# A helical minibinder for a fungal hypersensitive response-inducing protein

The binder covers a patch of strands and neighbouring loops on the hypersensitive response-inducing protein from sordariomyceta. The surface is mostly polar and uncharged, rich in serine, threonine and glutamine, with a few nonpolar and acidic side chains among them.

Target sequence: MQFFATALLAASAVSAAAIKRDVVFSVSDFSAACIAHSTQCSYSFGVIQPGTMETTPVTCSAMVTANNDGTLPDVTDGTCENSSRTWTVTRGDAGLLFTVSQQVTPSSAQSGSYTIPSSDLTKSDAPNAAVESYTGPTAFDLQ

Starting binder, 66 residues: DDSSQSSSMSRSQILREFFQNLVSLFRQFMRKMRRAGGDDSSVRRVMRRYMRELERMIEYYFEQLQ

Predicted complex (target, then binder):
Amino acid sequence: MQFFATALLAASAVSAAAIKRDVVFSVSDFSAACIAHSTQCSYSFGVIQPGTMETTPVTCSAMVTANNDGTLPDVTDGTCENSSRTWTVTRGDAGLLFTVSQQVTPSSAQSGSYTIPSSDLTKSDAPNAAVESYTGPTAFDLQ
Amino acid sequence: DDSSQSSSMSRSQILREFFQNLVSLFRQFMRKMRRAGGDDSSVRRVMRRYMRELERMIEYYFEQLQ
């Protein structure tokens, strides 16, 4: 029995032992928060390719305008310092789909993703700032 | 300084990324070969794809070093 079909759910509870995927990138020091009394949200993280000689994380960040309801916005053109890696954030039903990619030929890229569950997204109930922030683990793998 | 240009990579960055991605591609190839489990058509497909991707990666980074 070599493998199972590809209908893989992103939640770790579902995939705990059934199907393994290769880790493409490892993320560290991840933070995402909309800034109180600002129209801006901040994304910041470090990323490495595990299983290579890379030991110093590449730093990636963005300041982006919050959604009208104070939630973390999509990012379509995320960049990284001194790196060709790019990243995106896309809100969906399960939470935020976070993807890091690196083009390695003119027509192909290495790409890994992690779905940030809605349960790790918290809205502040501060008197004048109902802003969304990420409150989950600061390190995780992208598959 | 080449490190200050955001849209183009310095020679040291190009070489670093090239070697890192060669290692990554080879490790992906090895994992895919293990998953093929000795099935002849799967092995040929995995090998053909790896050789094609490797050639294209070399060309991609070599052009940037010119």

Helix 1 of the binder runs past two target loops, Q49 to E54 and N82 to S84, and reaches target D22. Helix 2 lies against the target segment from Q102 to Q110, where two strands are joined by a turn at P106 and S107.

All structures and effects described here come from a structure prediction model, and no binding has been measured. Each candidate is made from the best design so far, called the incumbent, and is compared with it. Mutations always refer to binder residues.

## Helix 2 and the serine loop

Candidate 1 carries R56->E and is predicted to bind better. On helix 2, the old arginine and the new glutamate both rest against target T105, so the contacts do not explain the gain. One possibility is that the reversed charge steadies the helix, since binder R52 lies one turn away. This candidate becomes the incumbent.

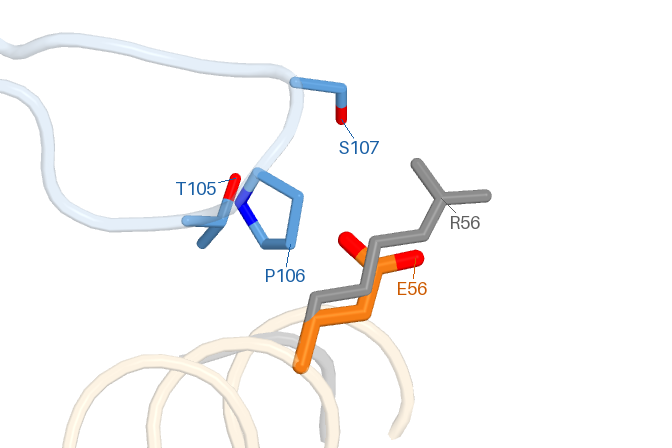
R56->E beside target T105, P106 and S107, with the old side chain in gray, the new one in orange and target residues in blue. The close-ups each come from a single predicted structure, whose polar contacts are dashed; only those that persist from model to model count as bonds in the text.

Candidate 2 combines E17->D with Y60->M, and computed binding goes down sharply. In the incumbent, E17 on helix 1 hydrogen bonds to target S84 and Q102, including the backbone of S84. Y60 on helix 2 lies across target Q103 to P106. With both replaced, the binder cannot be placed reliably. Aspartate may be too short to reach, and methionine lacks a broad ring face, but either mutation could be responsible.

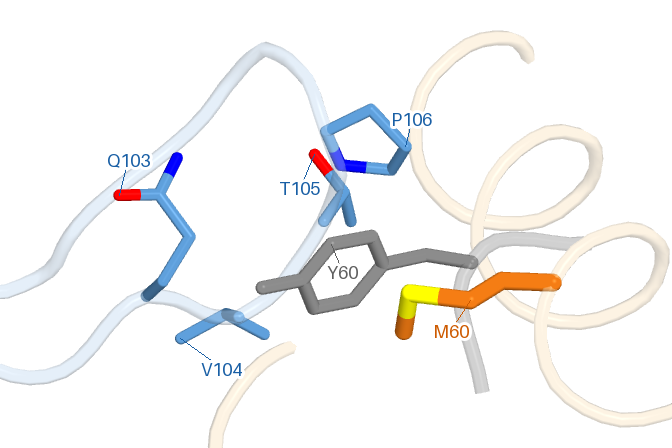
Y60->M with target Q103, V104, T105 and P106.

Candidate 3, E17->F alone, gives a large predicted loss. Phenylalanine cannot make the glutamate's hydrogen bonds to target S84 and Q102, and no dependable binding arrangement emerges. This suggests that the polar network around position 17 anchors helix 1.

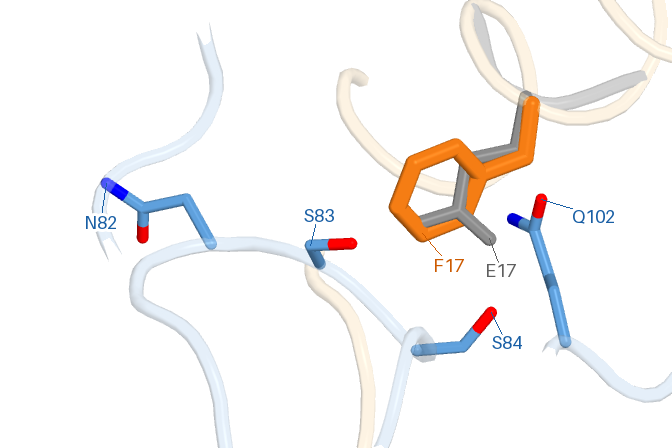
E17->F, overlaid on the incumbent's pose, near target N82, S83, S84 and Q102.

## The middle and far end of helix 1

Candidate 4 introduces Q28->N and is disfavored by the calculation. The glutamine only grazes target Q110, and the asparagine brushes target D22 and Q110 just as lightly. The mutation keeps the amide on a side chain one carbon shorter, and such marginal contacts offer no clear reason for the loss.

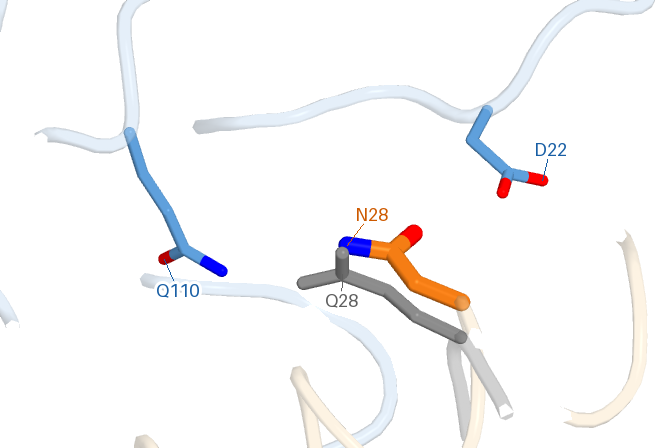
Q28->N with target D22 and Q110.

In candidate 5, R27->Y is predicted to be severely damaging. The arginine lies against target G51, whereas the tyrosine variant has no trustworthy placement on the target. Glycine leaves the loop backbone exposed, and a flexible side chain may settle against it more easily than a rigid ring can.

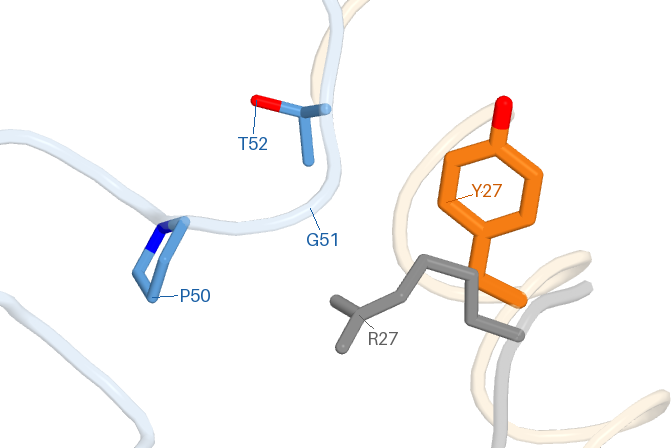
R27->Y beside target P50, G51 and T52.

Candidate 6 makes R27->A and is predicted to bind worse. Alanine gives up the contact with target G51 and finds no lasting replacement. The loss is smaller than with tyrosine, which would fit a site where a short side chain merely falls out of reach while a ring disturbs the fit. The incumbent keeps R27.

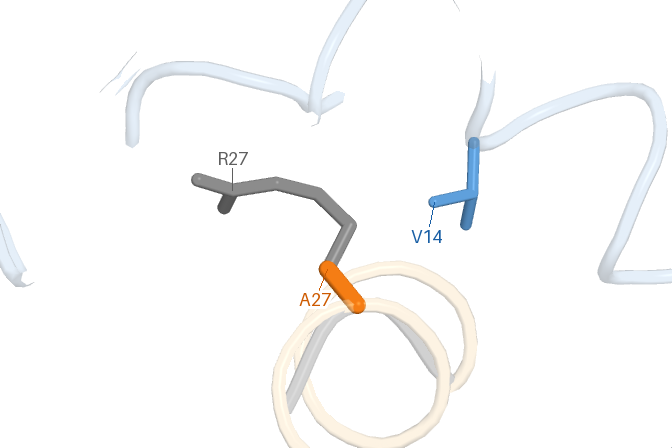
R27->A, with the old binder overlaid on the new pose and target V14 drawn.

With S24->L, candidate 7 shows a predicted loss. The incumbent's serine hydrogen bonds to target Q49 and Q110, while leucine only leans on Q110, and the binder shifts. Binder M9 now touches target S83 and binder Q28 bonds to target Q110, but binder N21 loses its hydrogen bond to target Q49. Leucine is probably too bulky for a place where the helix passes close to the target.

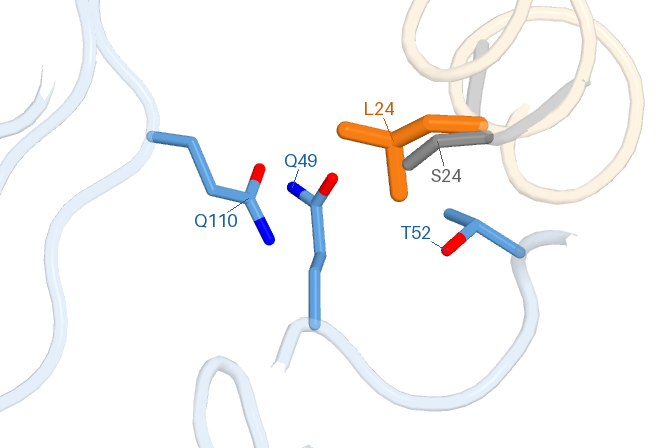
S24->L near target Q49, T52 and Q110, with the old binder overlaid on the new pose.

## Packing against the loops and strands

Candidate 8 pairs M9->L with Q20->N, and computed binding goes up. In the loop before helix 1, methionine touches only target S84, whereas leucine spreads across N82, S83 and S84. On helix 1, Q20 rests on target E54, while the shorter N20 sits against target T52 and hydrogen bonds to the backbone of E54.

Elsewhere, binder R35 gains a salt bridge to target D22 and binder E53 a hydrogen bond to target S108, while binder S24 loses its bond to target Q110. Both new side chains appear to fit their loops more closely, so the credit cannot be divided. Both join E56 in the new incumbent.

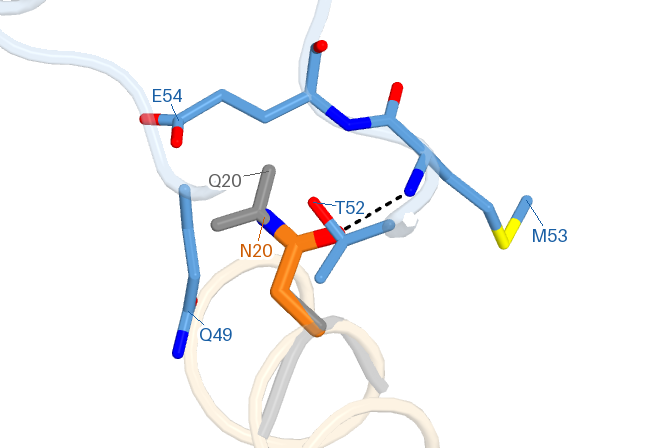
Q20->N near target Q49, T52, M53 and E54, with the old binder overlaid on the new pose.

Candidate 9 changes helix 2 with E56->F, M57->A and Y60->N, and is predicted to bind far worse. In the incumbent, E56 meets target T105, M57 meets target V104, and Y60 spans target Q103 to P106. The variant yields no reliable complex. Stripping nonpolar surface from positions 57 and 60 is a plausible cause, though the added ring at 56 may also contribute.

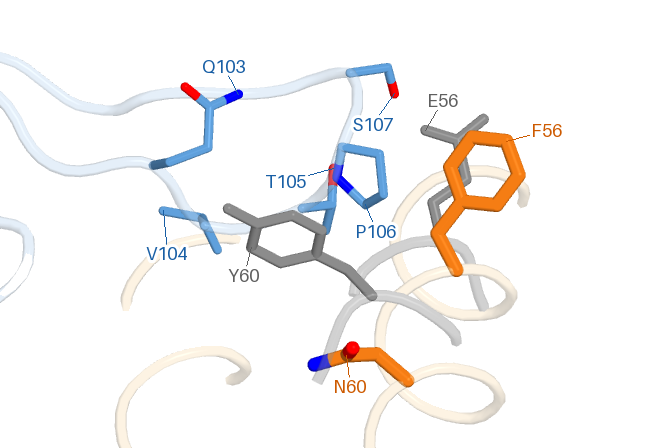
E56->F and Y60->N along target Q103 to S107.

Candidate 10, with F26->N and M57->V, is strongly disfavored by the calculation. F26 on helix 1 has no persistent contact with the target, M57 lies against target V104, and the variant's position is uncertain. Asparagine might weaken the binder's own hydrophobic core, while valine is shorter than methionine and less suited to a helix. These effects cannot be separated here.

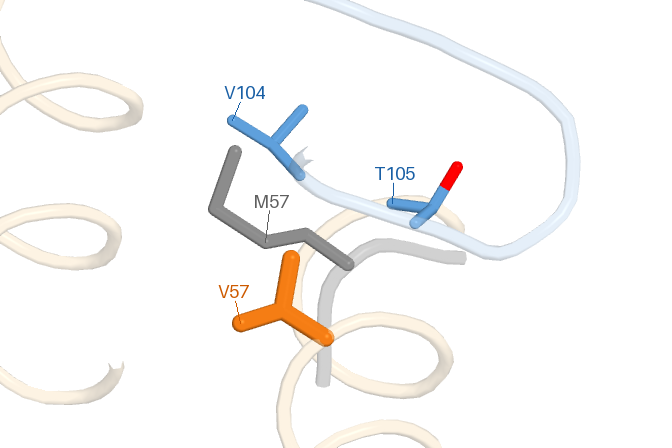
M57->V beside target V104 and T105.

In candidate 11, V23->I is predicted to be advantageous. Valine at this helix 1 position touches target T52, and isoleucine keeps that contact while extending to target M53. The extra carbon probably improves nonpolar packing against the loop with little change in side-chain shape. I23 is carried forward.

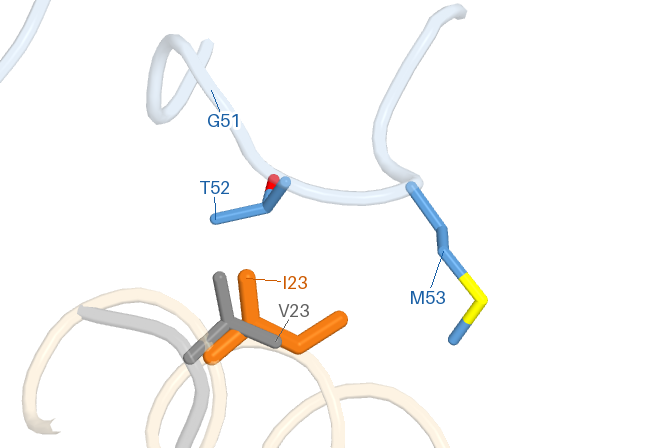
V23->I beside target G51, T52 and M53.

## Around target S84 and the strand turn

Candidate 12 brings together L9->T, E17->H and Y60->S, for a large predicted loss. The incumbent uses L9 to cover target N82 to S84, E17 to bond with target S84 and Q102, and Y60 to cover target Q103 to P106. With all of these altered, the calculation cannot settle on a pose. Smaller polar residues plausibly cost packing at 9 and 60, and histidine is a poor mimic of a carboxylate, but no single mutation can be blamed.

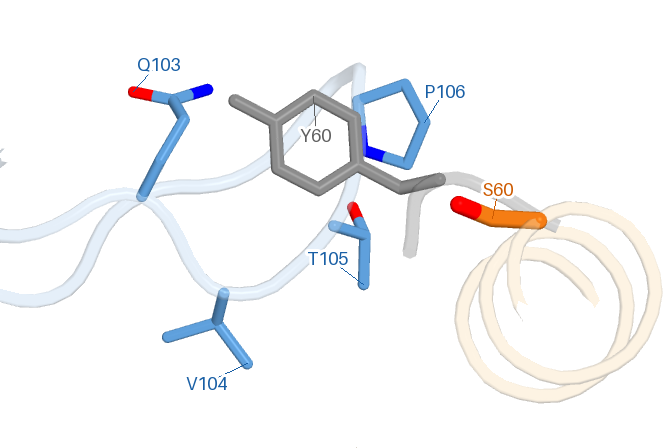
Y60->S with target Q103, V104, T105 and P106.

Candidate 13 carries E17->K, and computed binding falls steeply. Lysine loses the hydrogen bonds to target S84 and Q102 and holds no stable contact of its own. The binder moves, taking its L9 off target N82 to S84. New contacts from binder L25 to target V104, and from binder R27 and Q28 to the backbones of target V23 and A109 respectively, do not compensate.

Every replacement of E17 so far accompanies a large loss. The site seems to need hydrogen bond acceptors at the reach of a glutamate, and lysine's charged amine can only donate.

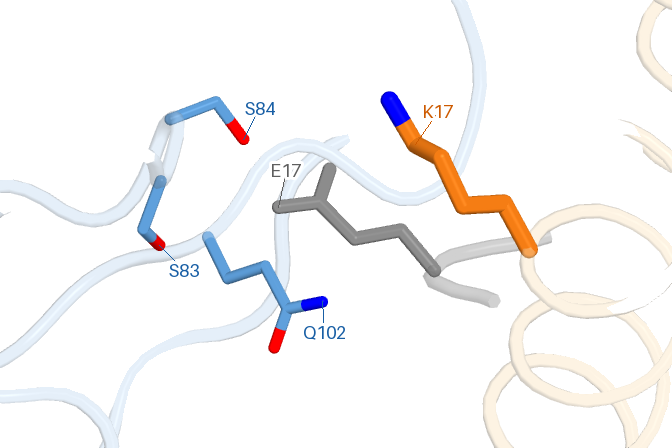
E17->K near target S83, S84 and Q102.

Candidate 14 has S6->F and Y60->F, a pair predicted to be tolerated, with computed binding essentially unchanged. F60 covers target Q103 to P106 just as tyrosine does, suggesting that the ring matters more than the hydroxyl. In the binder's opening loop, F6 reaches target S84, where serine has no regular partner. Binder Q5 and E17 also gain packing against S84, but binder Q13 loses its hold on target N82. These changes may cancel, and neither mutation is kept.

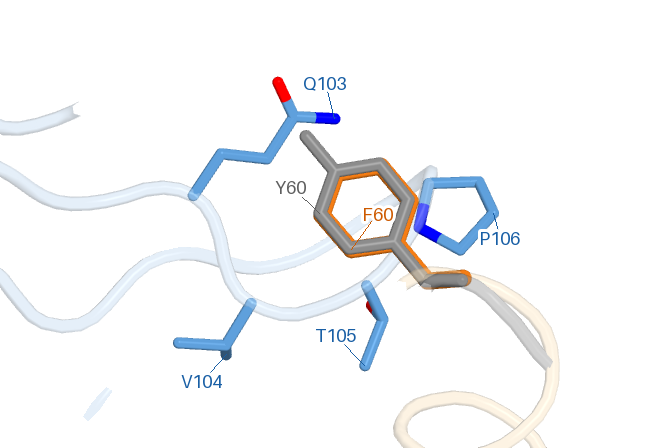
Y60->F with target Q103, V104, T105 and P106.

Candidate 15, Q13->H, is predicted to be damaging. Early in helix 1, the glutamine both rests on target N82 and hydrogen bonds to its backbone. Histidine keeps only the packing, perhaps because its stiff ring cannot aim a polar group the same way. A new hydrogen bond from binder E17 to target S83 does not make up the difference, and Q13 stays.

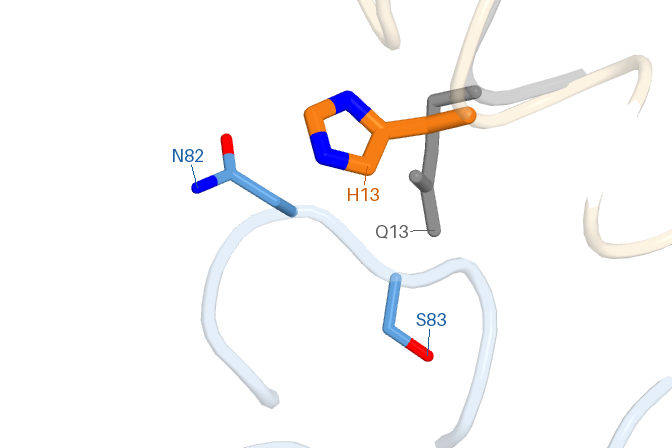
Q13->H beside target N82 and S83.

Candidate 16 combines D2->L, S24->A and Y60->F, and gives a predicted gain. Position 2, in the opening loop, makes no sustained target contact as either residue. A24 trades the serine's hydrogen bond to target Q49 for packing against the same residue, and F60 preserves the contacts with target Q103 to P106. Alanine favors helices and may fit where leucine seems too large, but its contribution is not isolated. All three mutations enter the incumbent.

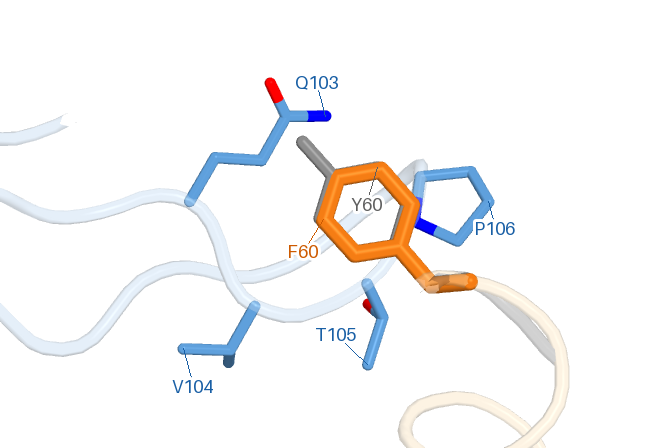
Y60->F against target Q103 to P106.

## The whole interface

Candidate 16 is the best design overall and is predicted to bind far better than the start. It carries D2->L, M9->L, Q20->N, V23->I, S24->A, R56->E and Y60->F, and its interface is modelled with confidence.

Final binder: DLSSQSSSLSRSQILREFFNNLIALFRQFMRKMRRAGGDDSSVRRVMRRYMRELEEMIEFYFEQLQ

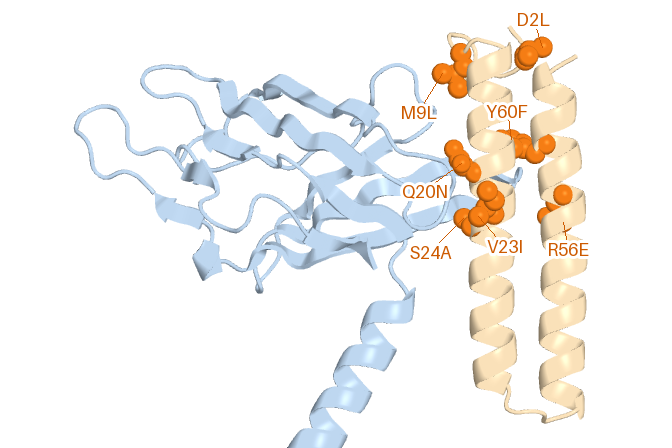
The whole final complex, with the target in pale blue, the binder in pale orange and side chains that differ from the start as orange spheres.

## What this target wants from a binder

At the target's N82 to S84 loop, the predictions favor well-placed hydrogen bonds. Binder E17, which bridges target S84 and Q102, has the strongest support. Beside it, binder Q13 bonds to the backbone of target N82, and binder L9 covers the loop.

Along target Q49 to E54, they favor compact, close-fitting side chains on the binder: asparagines at 20 and 21 for hydrogen bonds, isoleucine at 23 for packing, and a small residue at 24. Farther along helix 1, the best model keeps R27 against target G51 and Q28 bonded to target Q110, with R31 and R35 forming salt bridges to target D22.

On helix 2, the favored designs hold an aromatic ring at 60, either tyrosine or phenylalanine, over target Q103 to P106, and methionine at 57 against target V104. The evidence for both comes only from combined mutations. Glutamate is preferred to arginine at 56, and binder E53 adds a hydrogen bond to target S108.

The predictions argue against replacing binder E17, putting bulk at 24, exchanging R27 for a ring or a very short side chain, and using histidine at 13 or asparagine at 28. With less certainty about the individual causes, they also disfavor removing the ring at 60, shortening M57 or making F26 polar.